Side chains at the interface of a sigma-70 minibinder

The target is sigma-70, region 4, from Methanotrichaceae: MLPPFIYRGDSFQGITSEPESALKDAILLRLRLISGFNAEEKFPRIDARVSIGVGEIDRLPDEGYRLGDVGEMNGEAFEYSGLQLDRIKNERRNLAVKTPWEETNQELEIHCKMIDRLIDRWTKKKCEAVMYRLEGRTLKEIGEMLNIDGSAVHYRLAQTDYEIVELIIQRYSDVIRNKAEMCGSDEDPGFR

The starting design is a 64-residue minibinder: MFVVYFGEIDYEGELSEDVEKEILSLIREQAEAMEDILEIAEKEANGKILELKVRKNFGEKYRR

A model of the two together, with the target as the first chain:
């Protein structure tokens, strides 16, 4: 797992060998940015637009990495993420995943649009609570972190339809895992 | 198989230097929470990347 990031003004890039968690990680990044300024309600809502490309890459960075510096950082994952970012910017969307599997892409387009619609409805405080919940915190722990009681945390989360986001994340993980296993054993006669 | 994230900050209006620093801090915080991302972007001269350091997690995932 070689997670380089490259920043160009307001842009960033990263690479990971853990494709199953990519959607959850992108959602967490967005929620962290949105909720990071909630103490000052008048601060603008700061979000991210994240394009996720799943696929192969031609070369892994080993140390010190700059976009374009190694020259051969190409492959499906780079192509998918780059072209897709331009597309969703024009569509005024904040999240998309492209994979080599078209049926998977069709499903994920719907899921990413739903996630955007849900997040767009959440206050910064709801984004904060969902972020901690997705990170695995219990309602009690979240209450302690936010200095509110657990019933208040429960009420805040209940207004988010958060369980829909959990289902989408789980579905994404399951689909990616199954597809990755099939590619890793193409000679397997599992296709009968 | 790999994932490439490519993203941009989505905001309305101008961002002060203090807000930009906080944004980078939040991105770093998330990257440190992700198993495969230990270091995130630095600003370059003229706003271009000067250096991006890559760290590998130890353990089984590195051995693959």

The binder's first strand pairs with two stretches of target backbone, Asp10 to Thr16 and Asp47 to Gly55. Its helix lies against a largely hydrophobic target patch that includes Leu29, Leu33, Phe37 and Ile46. All structures and binding effects here are computed, not measured.

What comes of aspartate in place of binder Ile23, leucine in place of Ile40 and tryptophan in place of Asn57? The variant is predicted to bind worse. It cannot be placed reliably, so its contacts are unknown. Ile23 normally touches target Phe37 and Ile46, where a charge is plausibly unwelcome.

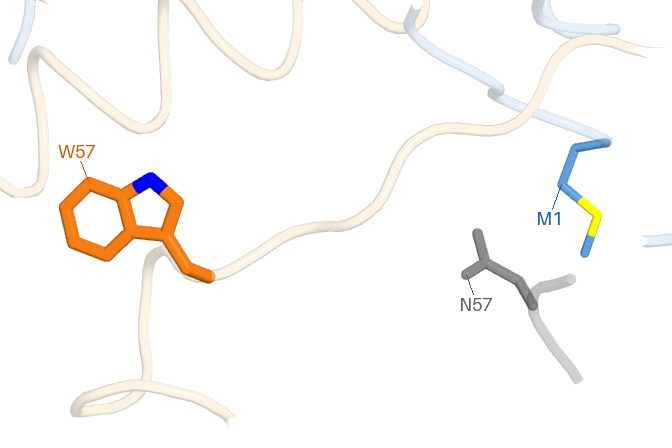
Tryptophan (orange) in place of Asn57 (gray), overlaid on the earlier pose, with target Met1 (blue). Dashes in these pictures mark polar contacts in a single prediction; the discussion ignores those that don't recur across predictions.

How does histidine in place of binder Val3 fare? It is predicted to be tolerated. The backbone hydrogen bond to target Thr16 persists, and the larger ring also reaches target Glu18, Ile52 and Val54, without evident benefit. The starting design remains the baseline.

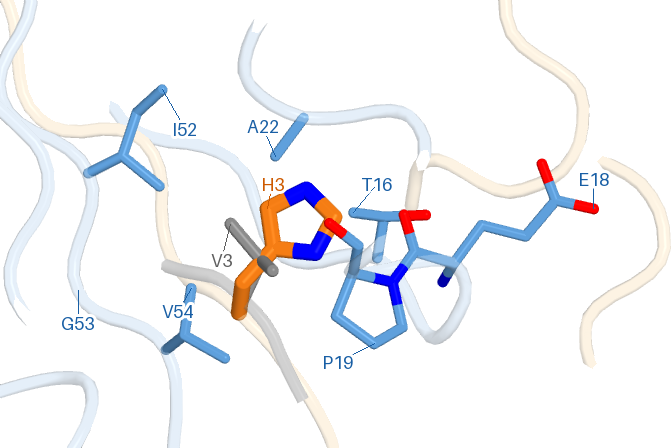
Histidine in place of Val3, with target Thr16, Glu18, Ile52 and Val54.

What about lysine in place of binder Glu22? This design is predicted to bind far better and becomes the baseline. Lysine keeps the contact with target Phe37 and adds a hydrogen bond to the backbone of target Gly36. Carbonyls at this helix end probably suit a positive donor better than a carboxylate. The pose also shifts, pairing binder Leu38 with target Ile15.

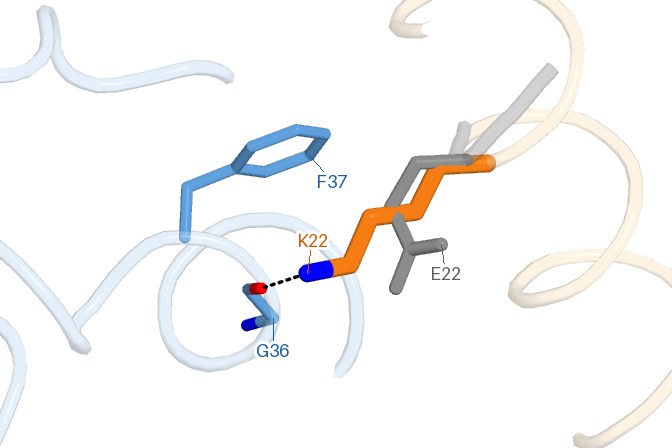
Lysine in place of Glu22, with target Gly36 and Phe37.

What follows from tryptophan in place of binder Ile40, glutamate in place of Ala41 and asparagine in place of Val54? Predicted binding is about the same, and the baseline stands. Ile40 had touched target Gln13, and Ala41 had only grazed the target. None of the replacements makes a lasting contact, suggesting that these positions contribute little in this pose.

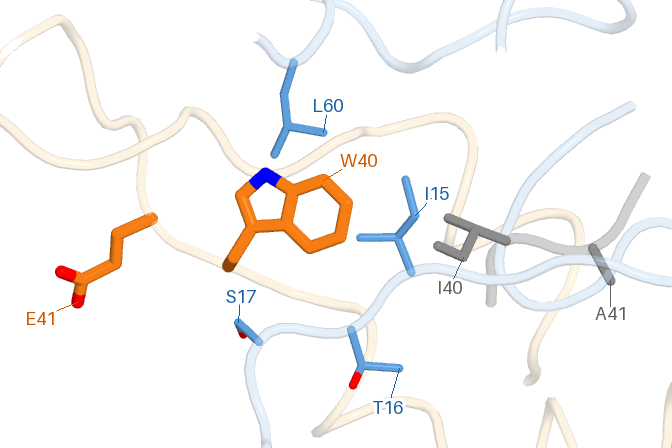
Tryptophan and glutamate in place of Ile40 and Ala41, the old binder overlaid on the new pose, with target Ile15, Thr16 and Leu60.

Does leucine in place of binder Lys43 change anything? It is predicted to be neutral and is not kept. A hydrogen bond to the backbone of target Gly9 gives way to contact with target Asp10, apparently an even exchange.

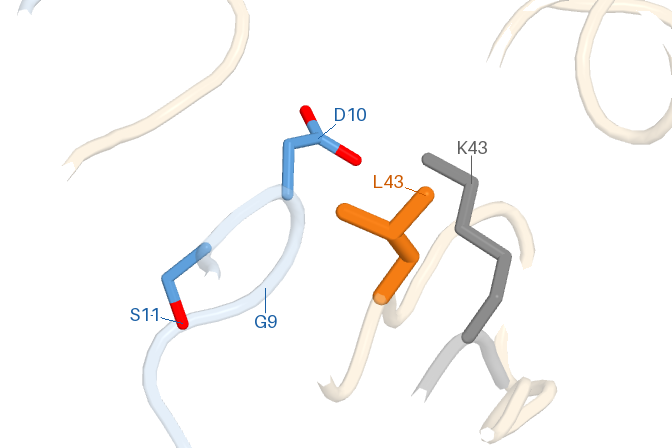
Leucine in place of Lys43, with target Gly9, Asp10 and Ser11.

How does the binder respond to tyrosine in place of Phe2, serine in place of Tyr5 and histidine in place of Asp36? Together they are predicted to impair binding. Tyr2 preserves the old contacts, but Ser5 loses the ring's packing against target Gly14, Thr16, Ala22 and Ile52, and His36 loses hydrogen bonds to target Thr16 and Ser17. Either loss could be responsible.

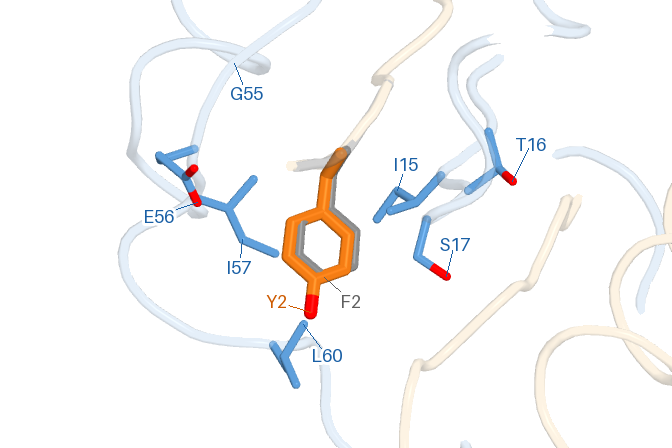
Tyrosine in place of Phe2, with target Ser17, Ile57 and Leu60.

And glutamine in place of binder Phe2? The substitution is predicted to be tolerated, leaving the baseline unchanged. Glutamine gives up target Ser17 and Leu60 but keeps the backbone pairing with target Gly55. A new hydrogen bond to the backbone of target Ile57 may compensate.

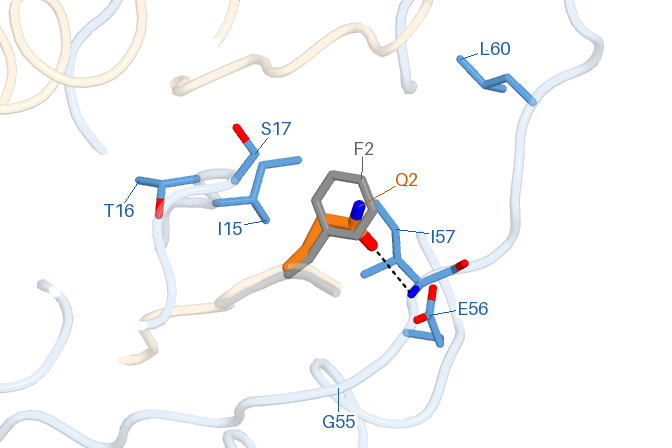
Glutamine in place of Phe2, with target Gly55, Ile57 and Leu60.

What happens with tyrosine in place of binder Ile23, glutamine in place of Asp36 and threonine in place of Lys43? The combination is predicted to be very damaging. Tyr23 leaves target Phe37 and Ile46 for Leu33, while the other two positions disengage. Binder Lys22 also loses its bond to target Gly36. The bulky ring may displace the helix, though this trial cannot isolate that effect.

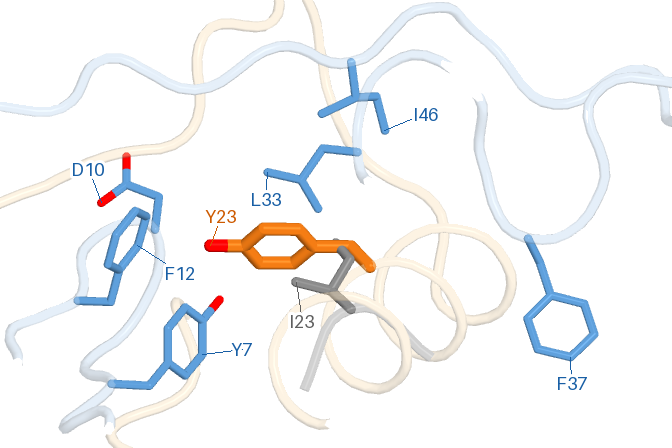
Tyrosine in place of Ile23, with target Leu33, Phe37 and Ile46.

What of serine in place of binder Lys22, methionine in place of Ile23 and histidine in place of Gln30? This variant is predicted to bind far worse. Met23 retains the hydrophobic contacts, and His30 trades a hydrogen bond with target Arg32 for one with target Asp25. Ser22, probably too short, loses the bond to target Gly36, a plausible but unproven cause.

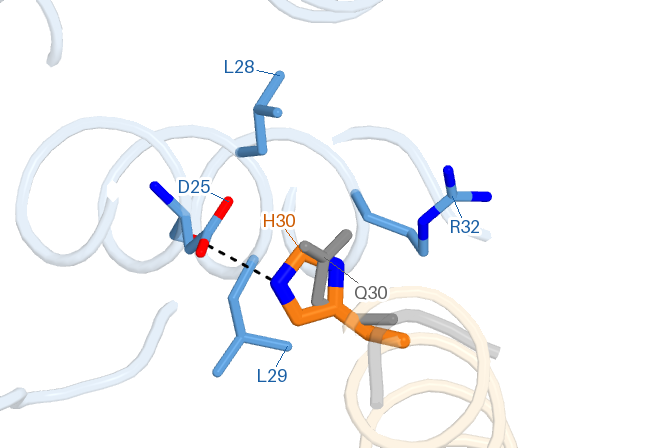
Histidine in place of Gln30, with target Asp25, Leu28, Leu29 and Arg32.

What results from aspartate in place of binder Phe6, lysine in place of Glu20 and arginine in place of Lys53? The set is predicted to improve binding, and all three enter the baseline. Where the phenyl ring rested against target Gln13, Ser81 and Gly82, aspartate forms hydrogen bonds, suggesting that this spot suits a small acceptor. Arg53 bonds to the backbone of target Leu67, while Lys20 has no stable partner. The credit cannot be divided.

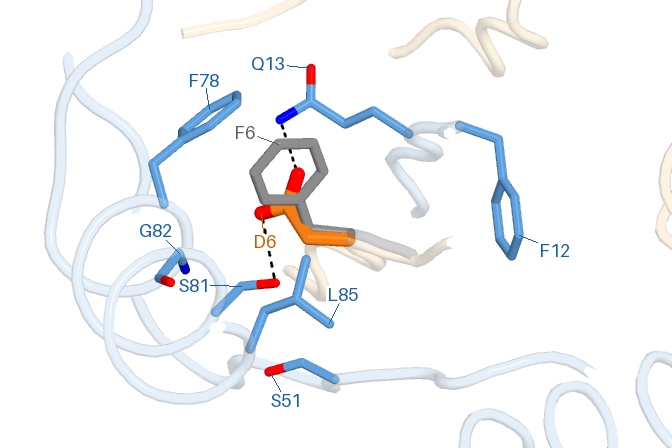
Aspartate in place of Phe6, with target Gln13, Ser81, Gly82 and Leu85.

How does alanine in place of binder Gln30 compare? Predicted binding hardly changes, and Gln30 stays. Alanine still touches target Leu29 but loses target Leu28 and the hydrogen bond to target Arg32, so that bond appears dispensable.

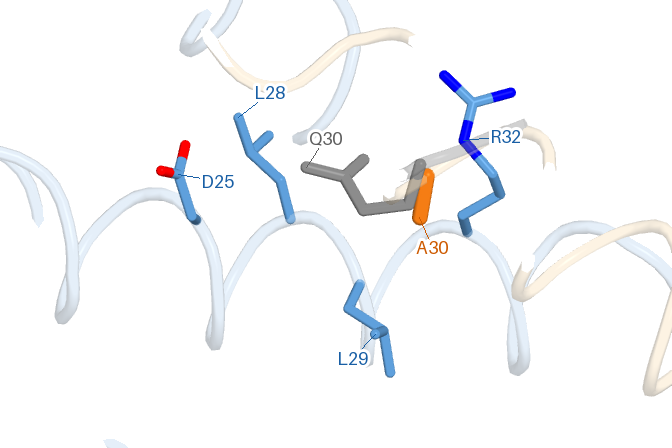
Alanine in place of Gln30, with target Leu28, Leu29 and Arg32.

What does leucine in place of binder Lys43 do on the present baseline? It is predicted to be highly advantageous and is carried forward. Lys43 now has no lasting contact, so leucine reaches target Asp10 without sacrificing a hydrogen bond, which may explain the difference from its earlier trial. The first strand also repacks, with binder Val3, Val4 and Tyr5 gaining target Val54, Ile15 and Phe12, respectively.

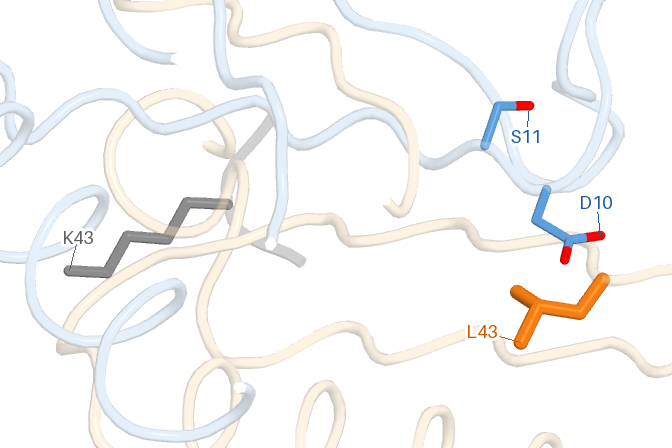
Leucine in place of Lys43, the old binder overlaid on the new pose, with target Asp10 and Ser11.

What about tryptophan in place of binder Ile40, on its own? It is predicted to be tolerated but is not adopted. Contact with target Tyr65 goes, while target Arg66 and Leu67 stay within reach. The preserved backbone pairing with target Gln13 may matter more than side-chain size.

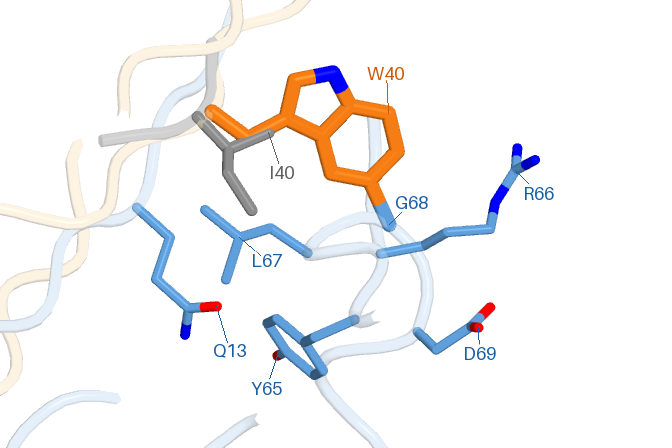
Tryptophan in place of Ile40, with target Gln13, Tyr65, Arg66 and Leu67.

What is the effect of glutamate in place of binder Tyr5? It is predicted to impair binding severely. The backbone bond to target Gly14 survives, but packing against target Phe12, Gly14, Val50 and Ile52 vanishes. A carboxylate is costly to bury and probably cannot replace a ring in this nonpolar pocket.

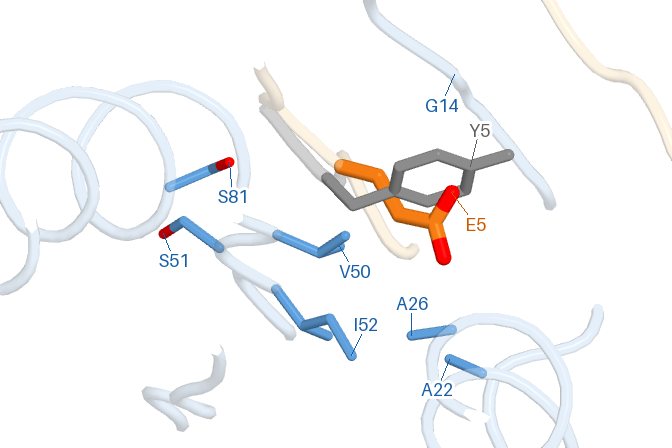
Glutamate in place of Tyr5, with target Gly14, Val50 and Ile52.

How does tyrosine in place of binder Leu38 fare? It is predicted to bind about as well, and leucine stays. Tyrosine keeps target Ile15 and Pro61 as partners, adds target Tyr65 and bonds to the backbone of target Asp62. The contacts do not explain the lack of gain.

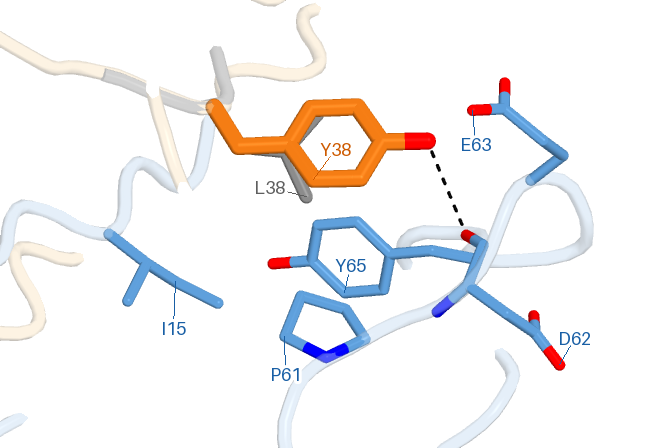
Tyrosine in place of Leu38, with target Ile15, Pro61, Asp62 and Tyr65.

What comes of phenylalanine in place of binder Gln30, histidine in place of Ile40 and leucine in place of Arg53? The design is predicted to bind far worse. Phe30 loses the bond to target Arg32, His40 loses both strand pairing and packing, and Leu53 loses a bond to the backbone of target Tyr65. Earlier variants shed the Arg32 and Tyr65 bonds harmlessly, making His40 the likeliest suspect, though it is not tested alone.

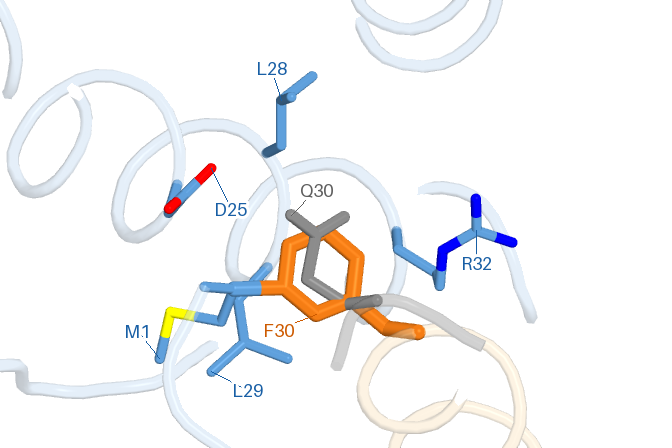
Phenylalanine in place of Gln30, with target Asp25, Leu29 and Arg32.

The best design, predicted to bind far better than the start, carries Asp6, Lys20, Lys22, Leu43 and Arg53: MFVVYDGEIDYEGELSEDVKKKILSLIREQAEAMEDILEIAELEANGKILELRVRKNFGEKYRR

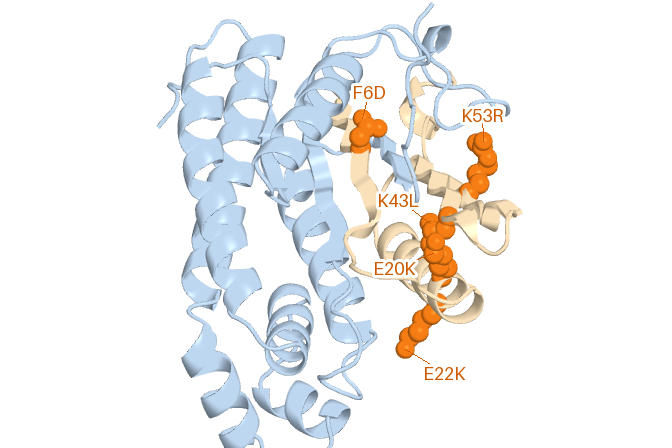
The final complex, with the target pale blue, the binder pale orange and the substituted side chains as orange spheres.

Against this target, the predictions favor a binder whose first two strands pair with the target's backbone. The clearest side-chain preferences are an aromatic ring at binder position 5 against target Phe12, Val50 and Ile52, and a long, positive donor at 22 reaching target Gly36. Leucine at 43, beside target Asp10, helps in the design carrying Asp6, Lys20 and Arg53. Those three are supported only as a group: in the final model they provide hydrogen bonds to target Gln13 and Ser81, a salt bridge to target Asp10 and a bond to target Tyr65, respectively.

The predictions allow some latitude at binder positions 2, 3, 30 and 38, and accept isoleucine or tryptophan at 40. They argue against an acid at 5 and, less certainly because other substitutions came along, against serine at 5 or 22, a charge or bulky ring in place of Ile23, replacing Asp36, and histidine at 40.